Tuning a nanobody against a DUF6310 domain

The starting design is a nanobody that lays its CDR3 loop along a strand of the target, a DUF6310 domain-containing protein from Cystobacterineae. All structures and binding effects here are computed, and none has been measured.

Target sequence: MPHAGGANAHNKCADRIKNNSFPGWDVLVNGKQFDALVLATRTLWKVKTDDFDIHSPRSQAFFAKVKLPEIRREAKLAAQCGYNFVVGVKSAAHKAALEKLDKTLTIVVMNWC

Starting nanobody: QVQLVESGGGLVQAGGSLRLSCAASGFKLDVWRMEWYRQAPGKEREGVRGVLVAGHGTRYADSVKGRFTISRDNAKNTVYLQMNSLKPEDTAVYYCNVFGKTPKRILDIYWGQGTQVTVSA

Co-folded model of the target and the binder:
């Protein structure tokens, strides 16, 4: 489920990020895995392909809260290495749930996914 | 533990020289791409690691062309930045950034912690 999103679907979402400098590549930064890199803007992406919208609003809030610490760690590492950080999600509900918990995150709904 | 460690910084008078080193630890440095960045004081809007000064293919920022030279020594697992004719505006924390590519399509990127260079008038 949250793992690489079934590798093919997750990779397709990541590979289609606009201006992805290395489509088809996994990206490690100081050993931490990211899903895409845009060199021109020094932006690292992490792609979440969960079917968030199938859950009740209470379950949605819980899942967002449980996942937030890992997302914050990824954001912190990206910032420490001088990168911008973006979380890609599949739905507006997922974006809203994460933004409600942490407004400092940059979250994009991946309409191409 | 895999890491890059920068060294060779310090205080130097204008007109002087320094050689920065970027030593790989915990892996053999098989670099596809190597770059040096610097973050000057008061320039935080340029990002945490600042701006590129020397990069792959001997690309240099205009402000350092002819004065800085990037190189590497694979036997010592080290990347270098030779800095000559130093000016006060070269004062910054200098960071090494190294990219490796693997046959499994993994882009392996490492950053060091930085080394301070201070150039006095």
């Amino acid at each position: 489920m949250p793992h690489a999103g079934g590798a093919n679907a997750h990779n397709k979402c990541a590979d289609r990020i606009k201006n992805n400098s290395f489509p088809g590549w996994d990206v490690l930064v100081n050993g931490k895995q990211f899903d895409a890199l845009v060199l021109a803007t020094r932006t690292l992406w992490k792609v979440k392909t969960d079917d968030f919208d199938i859950h009740s609003p209470r379950s949605q809030a819980f899942f967002a809260k449980v996942k937030l610490p890992e997302i914050r760690r990824e954001a912190k590492l990206a910032a420490q290495c001088g990168y911008n950080f973006v979380v890609g999600v599949k739905s507006a509900a997922h974006k809203a749930a994460l933004e409600k918990l942490d407004k400092t995150l940059t979250i994009v709904v991946m309409n191409w996914c | 533990q895999v890491q890059l460690v920068e060294s060779g910084g310090g205080l130097v008078q204008a007109g002087g020289s320094l050689r920065l080193s970027c030593a790989a630890s915990g892996f053999k440095l098989d670099v596809w791409r190597m770059e040096w960045y610097r973050q000057a004081p008061g320039k935080e809007r340029e990002g945490v690691r600042g701006v590129l000064v020397a990069g792959h293919g001997t690309r240099y920022a205009d402000s350092v062309k002819g004065r800085f030279t990037i190189s590497r020594d694979n036997a010592k697992n080290t990347v270098y930045l030779q800095m000559n004719s130093l000016k006060p505006e070269d004062t910054a924390v200098y960071y090494c950034n190294v990219f490796g590519k693997t046959p499994k399509r993994i882009l392996d990127i490492y950053w060091g912690q930085g080394t301070q260079v201070t150039v006095s008038a």

Numbering runs sequentially along each chain, without an antibody scheme. The nanobody's Arg105, Leu107 and Ile109 form backbone hydrogen bonds with the target's Asp26, Leu28 and Asn30, while nearby CDR3 side chains cover the target's Phe22, Trp25, Val27 and Val29. Framework residues Arg49 and Trp111 reach the target's Gln80, Cys81 and Tyr83. Each variant modifies the current lead, initially this design, and every substitution is in the nanobody.

Problem: True or false: Asp108→Gly strengthens binding to the target.

Solution: False; predicted binding gets much weaker. This CDR3 aspartate only grazes target Leu28, yet the variant has no reliable docked position. Glycine may leave the backbone too flexible between the strand-pairing residues on either side.

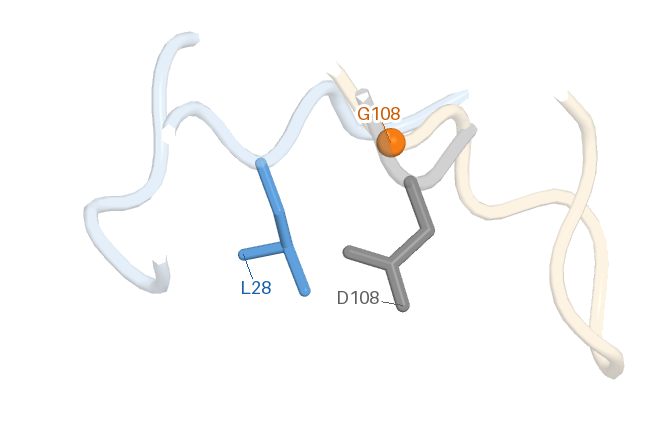
Asp108→Gly beside target Leu28, with the old side chain gray, the new one orange and target residues blue. Throughout, dashed lines are the polar contacts of just the one model drawn; a bond that most other predictions lack is treated as absent in the text.

Problem: Is Phe99→Leu + Arg105→Leu + Leu107→Gln + Tyr110→Thr a gain-of-affinity combination?

Solution: No, it sharply reduces predicted affinity, and no dependable complex emerges. The original CDR3 residues touch target Leu39, Trp25, Phe22 and Asn30, respectively. Polar glutamine probably suits the greasy patch beneath position 107 poorly, though any of the substitutions could contribute.

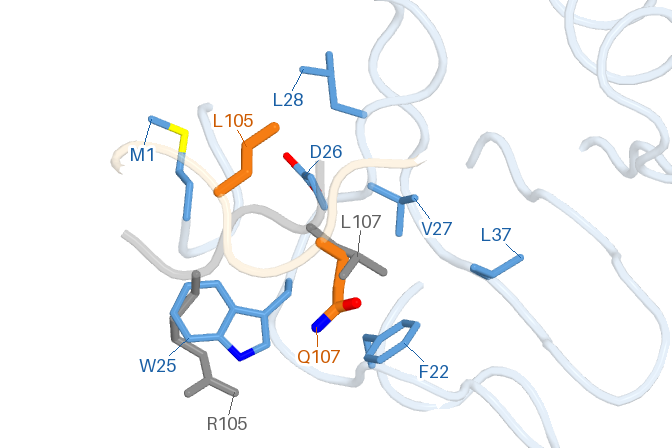
Leu107→Gln and Arg105→Leu near target Phe22, Trp25, Asp26 and Val27.

Problem: Is the Arg105→Pro variant worse at binding than the current lead?

Solution: Yes, it is predicted to be worse. Proline keeps the Trp25 contact and the backbone bond to Asp26, and also meets target His3. It has no hydrogen-bond donor, however, and the lost bond to the target's Gly24 backbone may explain the cost.

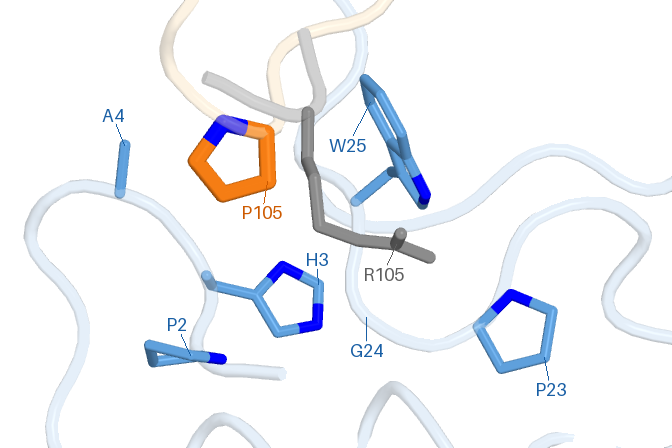
Arg105→Pro near target His3, Gly24 and Trp25.

Problem: Does Lys101→Gln damage the interface?

Solution: Yes, modelled binding suffers. Both side chains rest against target Trp25 from CDR3, so the contacts don't explain the drop. Lysine's positive charge may suit the aromatic ring better than a neutral amide does.

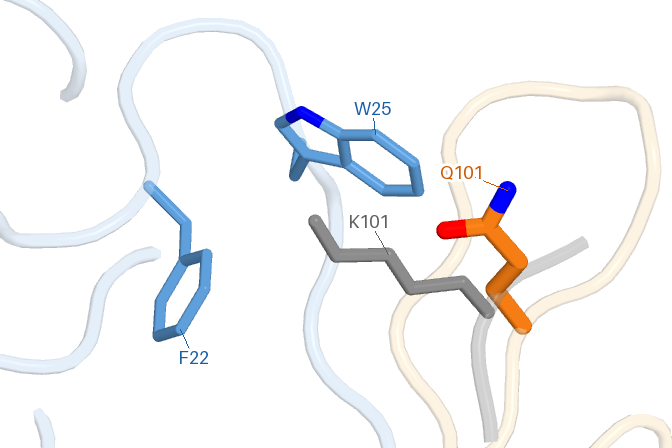
Lys101→Gln near target Phe22 and Trp25.

Problem: Should Ile109→Asp go into the affinity-maturation round?

Solution: No; it is expected to undermine binding badly. Isoleucine covers target Val29 while its backbone pairs with Leu28 and Asn30. With aspartate the placement becomes uncertain, plausibly because burying a charge against valine is costly.

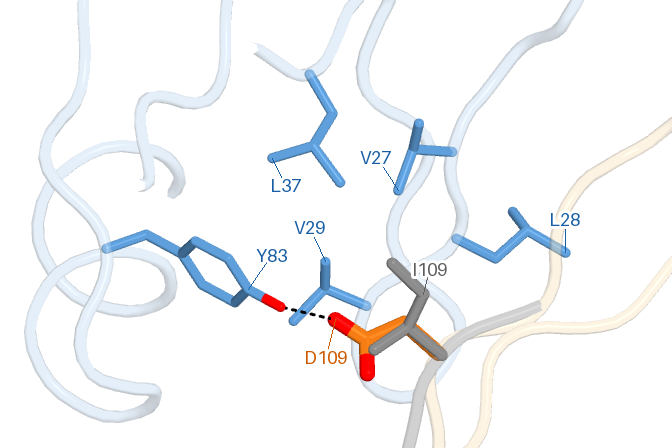
Ile109→Asp among target Val27, Val29, Leu37 and Tyr83.

Problem: True or false: Lys28→Thr + Gly50→Ser + Ile106→Thr + Leu107→Ile strengthens binding.

Solution: False; predicted binding is essentially unchanged, and the lead stays. Nanobody positions 28 (CDR1) and 50 (CDR2) make no lasting contact. Thr106 adds target Asp26 to its Leu28 contact, and Ile107 trades Val27 for Trp25 while keeping its backbone bonds. Losing the Lys101 contact with target Trp25 and the Arg105 bond to Asp26 may offset any gain.

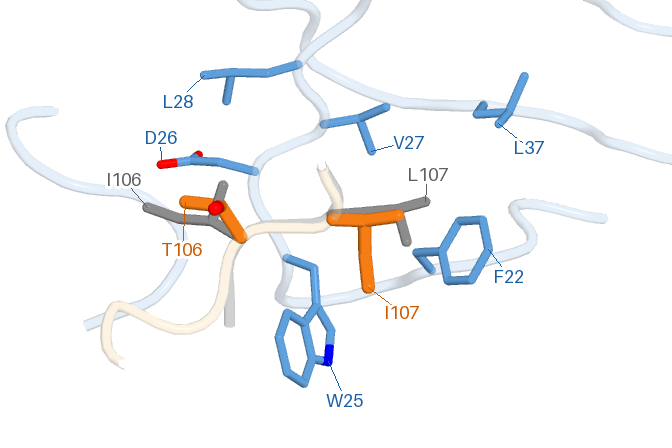
Leu107→Ile and Ile106→Thr along target Trp25, Asp26, Val27 and Leu28.

Problem: Is Phe99→Val a gain-of-affinity substitution?

Solution: No, computed affinity is about the same, so it is not kept. The smaller side chain no longer reaches target Leu39, and the nanobody's Trp32 leaves target Phe22. Both contacts appear dispensable.

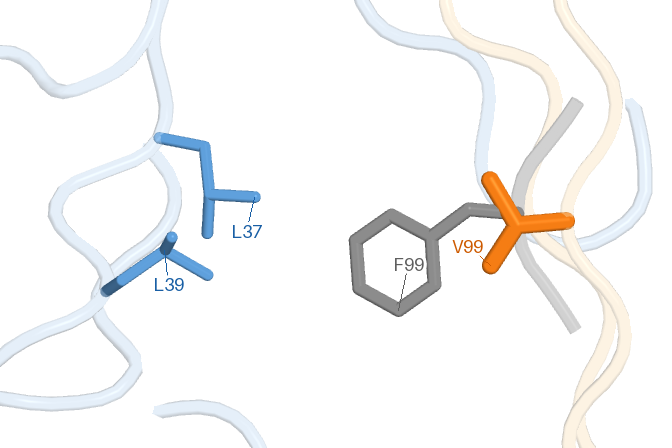
Phe99→Val near target Leu37 and Leu39.

Problem: Is Thr102→Asp + Leu107→Thr + Ile109→Val worse at binding than the current lead?

Solution: Yes, far worse in the prediction, with no trustworthy binding mode. Thr102 only brushes target Trp25, but Leu107 and Ile109 cover Phe22, Val27 and Val29. Shrinking both may leave that hydrophobic surface underfilled, although the new charge could also matter.

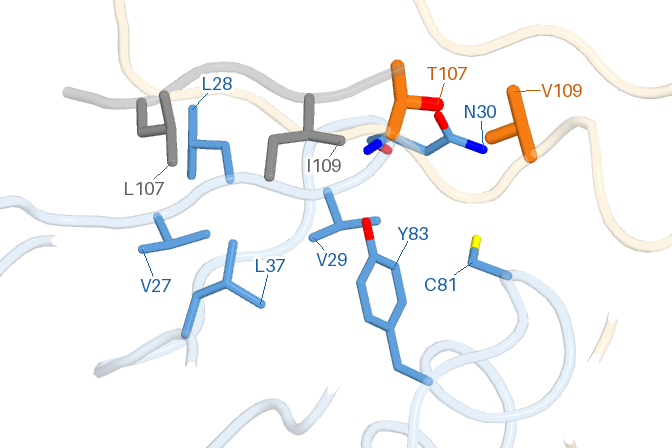
Leu107→Thr and Ile109→Val, laid onto the earlier design's pose, near target Val27 and Val29.

Problem: Does Phe99→Leu + Lys101→Trp + Arg105→Phe + Leu107→Lys damage the interface?

Solution: Yes, predicted binding suffers heavily, and the nanobody finds no convincing position. Bulky rings replace the flexible, positive side chains flanking target Trp25, and a charge replaces the leucine over Phe22 and Val27. Either could be disruptive.

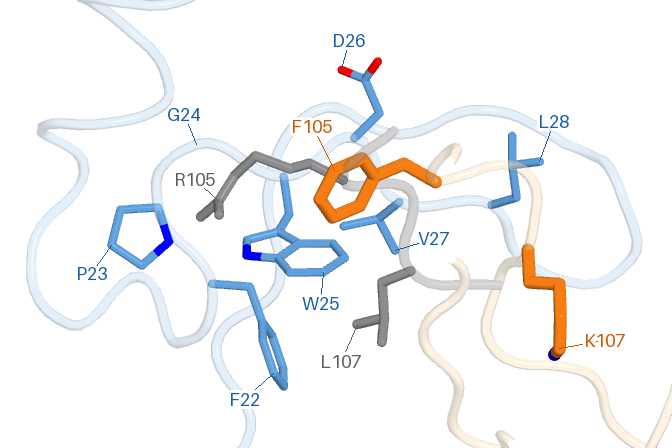
Leu107→Lys and Arg105→Phe, laid onto the earlier design's pose, near target Phe22, Trp25 and Val27.

Problem: Should Asn97→Lys + Thr102→Tyr + Ile106→Leu + Tyr110→Gly go forward?

Solution: No; it is predicted to weaken binding greatly, leaving the docking unresolved. In the lead, Asn97 and Thr102 skim target Tyr83 and Trp25, while Ile106 and Tyr110 lie against Leu28 and Asn30. Glycine might loosen the paired segment, or the larger side chains might crowd its edges.

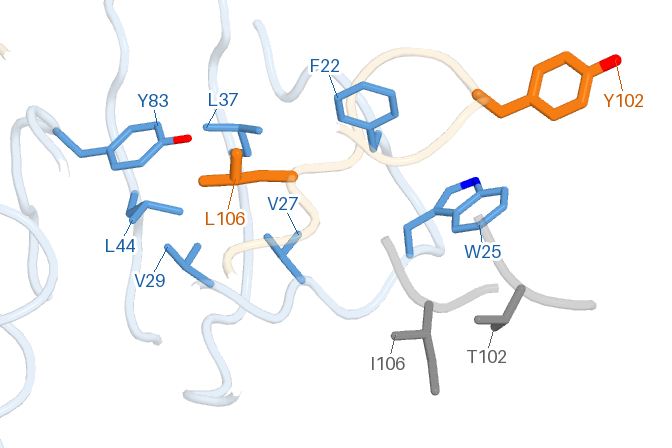
Ile106→Leu and Thr102→Tyr, laid onto the earlier design's pose, with target Phe22, Trp25 and Val27.

Problem: True or false: Lys101→Arg + Arg105→Lys + Leu107→Gln strengthens binding.

Solution: False; modelled binding gets much weaker, and no clear complex forms. The swaps around target Trp25 preserve charge, so suspicion falls on glutamine over Phe22 and Val27, though it is not tested alone.

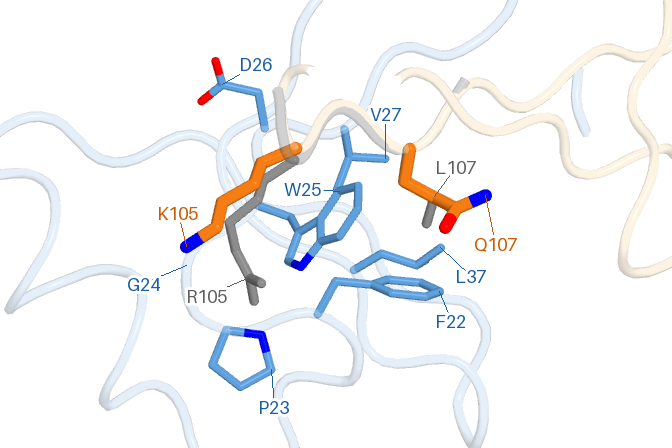
Leu107→Gln and Arg105→Lys near target Phe22, Gly24, Trp25 and Val27.

Problem: Is Arg49→Ala + Ile106→Thr + Leu107→Ile a gain-of-affinity combination?

Solution: Yes, predicted affinity improves, and this becomes the current lead. Ala49 gives up target Gln80 and Cys81, but the framework's Arg45 steps in, hydrogen-bonding to the backbone of both. Thr106 stays on target Leu28 and Ile107 again trades Val27 for Trp25, while Lys101 loses Trp25 and Arg105 its bond to Asp26. The same CDR3 pair was neutral with other partners, which suggests that the framework rearrangement helps.

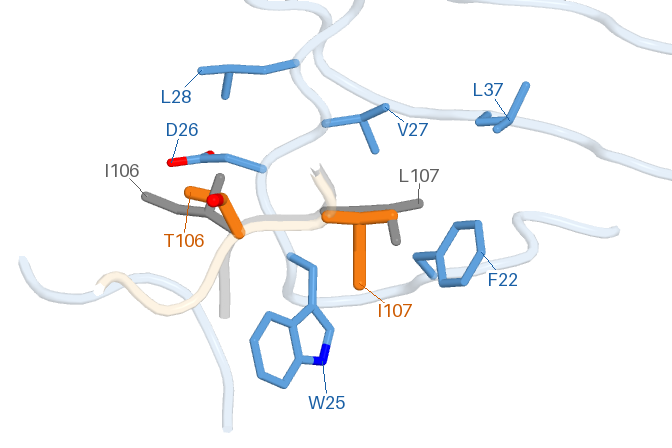
Leu107→Ile and Ile106→Thr near target Phe22, Trp25 and Leu28.

Problem: Is Phe99→Leu + Arg105→Gly + Thr106→Leu + Asp108→Asn worse at binding than the current lead?

Solution: Yes, it is computed to be far worse. Leu106 spreads across target Met1, Asp26 and Leu28, and Asn108 settles against Leu28. But Gly105 all but loses Trp25, Leu99 makes no lasting contact, and the nanobody's Trp111 leaves target Arg42. The new contacts apparently cannot repay these losses or glycine's flexibility.

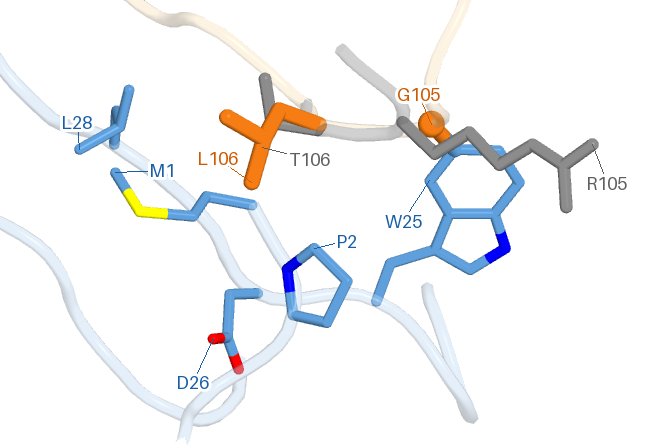
Thr106→Leu and Arg105→Gly near target Met1, Trp25, Asp26 and Leu28.

Problem: Does Tyr110→Arg damage the interface?

Solution: No, it is predicted to benefit binding, and it becomes the current lead. Both residues only glance off target Asn30 here, so the effect may be indirect. Arg105 regains its backbone bond to target Asp26, which Thr106 now touches too. The gain comes despite the nanobody's Arg45 nearing the like-charged target Arg42.

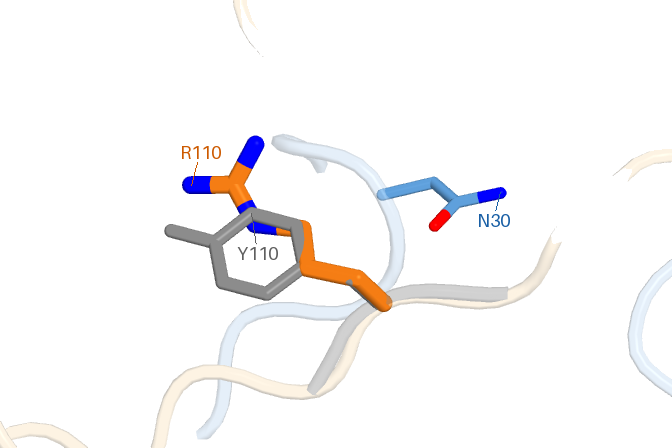
Tyr110→Arg beside target Asn30.

Problem: Should Val51→Ile + Ala54→Arg + Gly100→Leu + Asp108→Leu go into the affinity-maturation round?

Solution: No; it is expected to undermine binding severely. Leu108 gains a firmer contact with target Leu28, but Thr106 loses that residue and Phe99 loses Leu39. The substitutions at 51 and 54 (CDR2) and 100 (CDR3) stay clear of the target. Contacts explain little here, though replacing Gly100 could distort the loop.

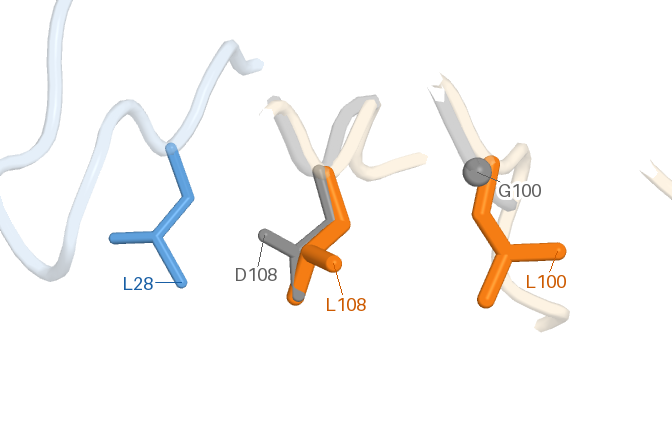
Asp108→Leu and Gly100→Leu with target Leu28.

Problem: True or false: Thr106→Gln + Ile107→Lys + Asp108→Glu + Arg110→Gly strengthens binding.

Solution: False; predicted binding gets far weaker, with no credible docked arrangement. This rewrites much of the segment paired with the target strand. Lysine in place of the isoleucine on target Phe22 and Trp25 is a likely problem, as is glycine at 110.

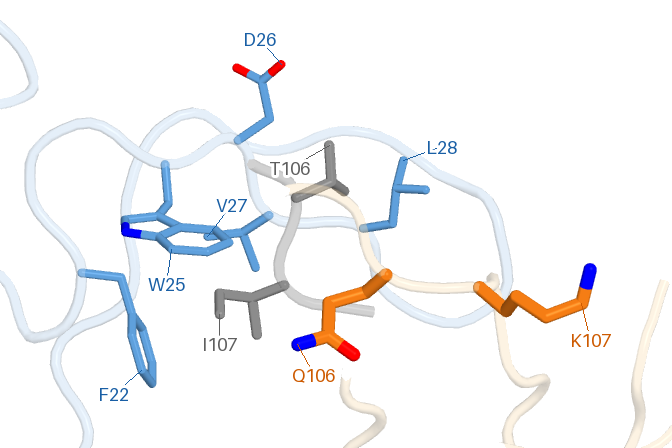
Thr106→Gln and Ile107→Lys, laid onto the earlier design's pose, near target Phe22, Trp25 and Leu28.

Problem: Is Gly50→Ser + Ala54→Arg + Arg110→Tyr a gain-of-affinity combination?

Solution: No, it reduces modelled affinity. The CDR2 substitutions make no lasting contact. Tyr110 leans on target Asn30, but Arg105 and Thr106 lose the Asp26 contacts that arrived with Arg110, which may account for the decline.

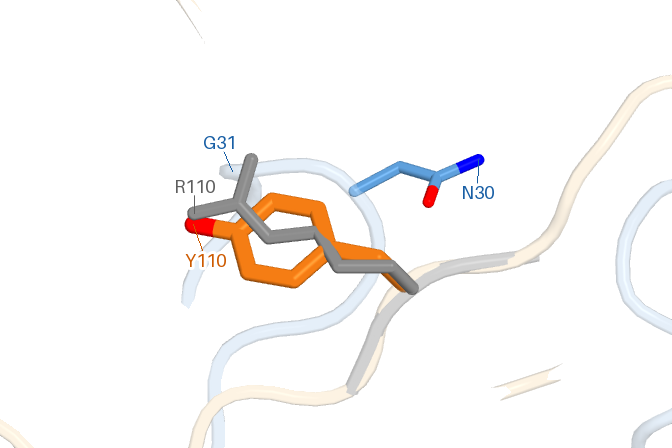
Arg110→Tyr beside target Asn30 and Gly31.

Problem: Is Lys28→Thr + Thr106→Gln + Asp108→Leu + Arg110→Tyr worse at binding than the current lead?

Solution: No, it is predicted to be better, and it takes the lead. Gln106 and Leu108 both lie against target Leu28, Tyr110 meets Asn30, and Ile107 extends to Val27; the nanobody's Thr28 remains off the interface. Contacts with target Leu39, Arg42 and Gly82 fall away. Fuller hydrophobic cover of the strand is a plausible reason, but Leu108 and Tyr110 each appear in losing variants too, so the credit belongs to the combination.

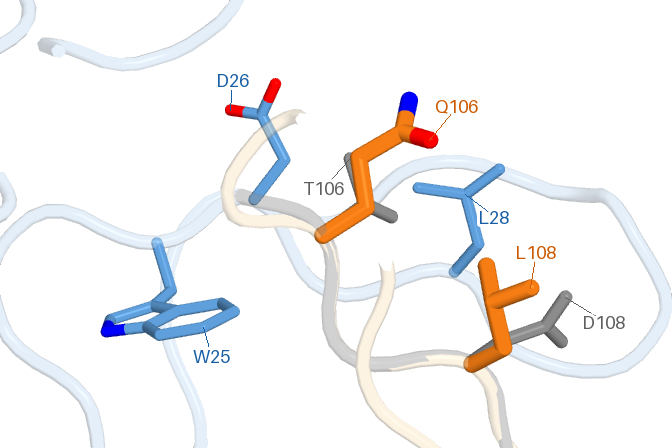
Thr106→Gln and Asp108→Leu near target Trp25, Asp26 and Leu28.

That variant is the best overall, with a confidently modelled interface and far better predicted binding than the start. It carries Lys28→Thr + Arg49→Ala + Ile106→Gln + Leu107→Ile + Asp108→Leu.

Final nanobody: QVQLVESGGGLVQAGGSLRLSCAASGFTLDVWRMEWYRQAPGKEREGVAGVLVAGHGTRYADSVKGRFTISRDNAKNTVYLQMNSLKPEDTAVYYCNVFGKTPKRQILIYWGQGTQVTVSA

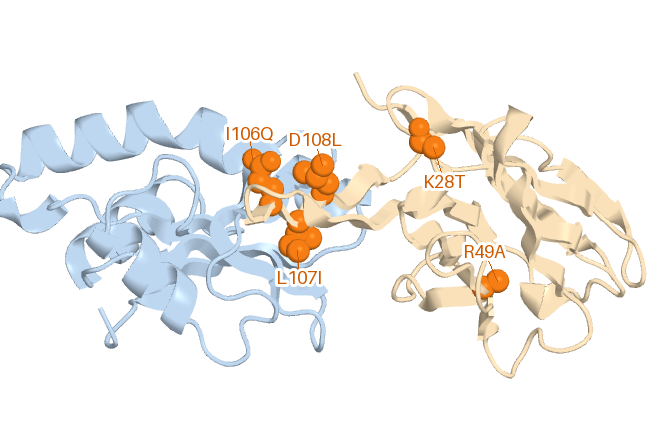
The final complex, with the target pale blue, the nanobody pale orange and side chains that differ from the start as orange spheres.

For this target, the predictions favor a CDR3 whose backbone pairs with Asp26, Leu28 and Asn30. Nanobody positions 107 and 109 want substantial aliphatic side chains, isoleucine in the best design, to cover the target's Phe22, Trp25, Val27 and Val29. Lys101 and Arg105 are the preferred neighbors of target Trp25. Gln106 with Leu108 suits target Leu28, and position 110 accepts tyrosine or arginine depending on context. In the framework, Arg45 and Trp111 hold the region around target Gln80, Cys81 and Tyr83, while Arg49 and Phe99 appear replaceable.

The predictions argue against polar or charged residues at 107 and 109, proline at 105, and glycine at 105, 108 or 110. Only Asp109, Pro105 and Gly108 were tested alone, so the other warnings are less certain.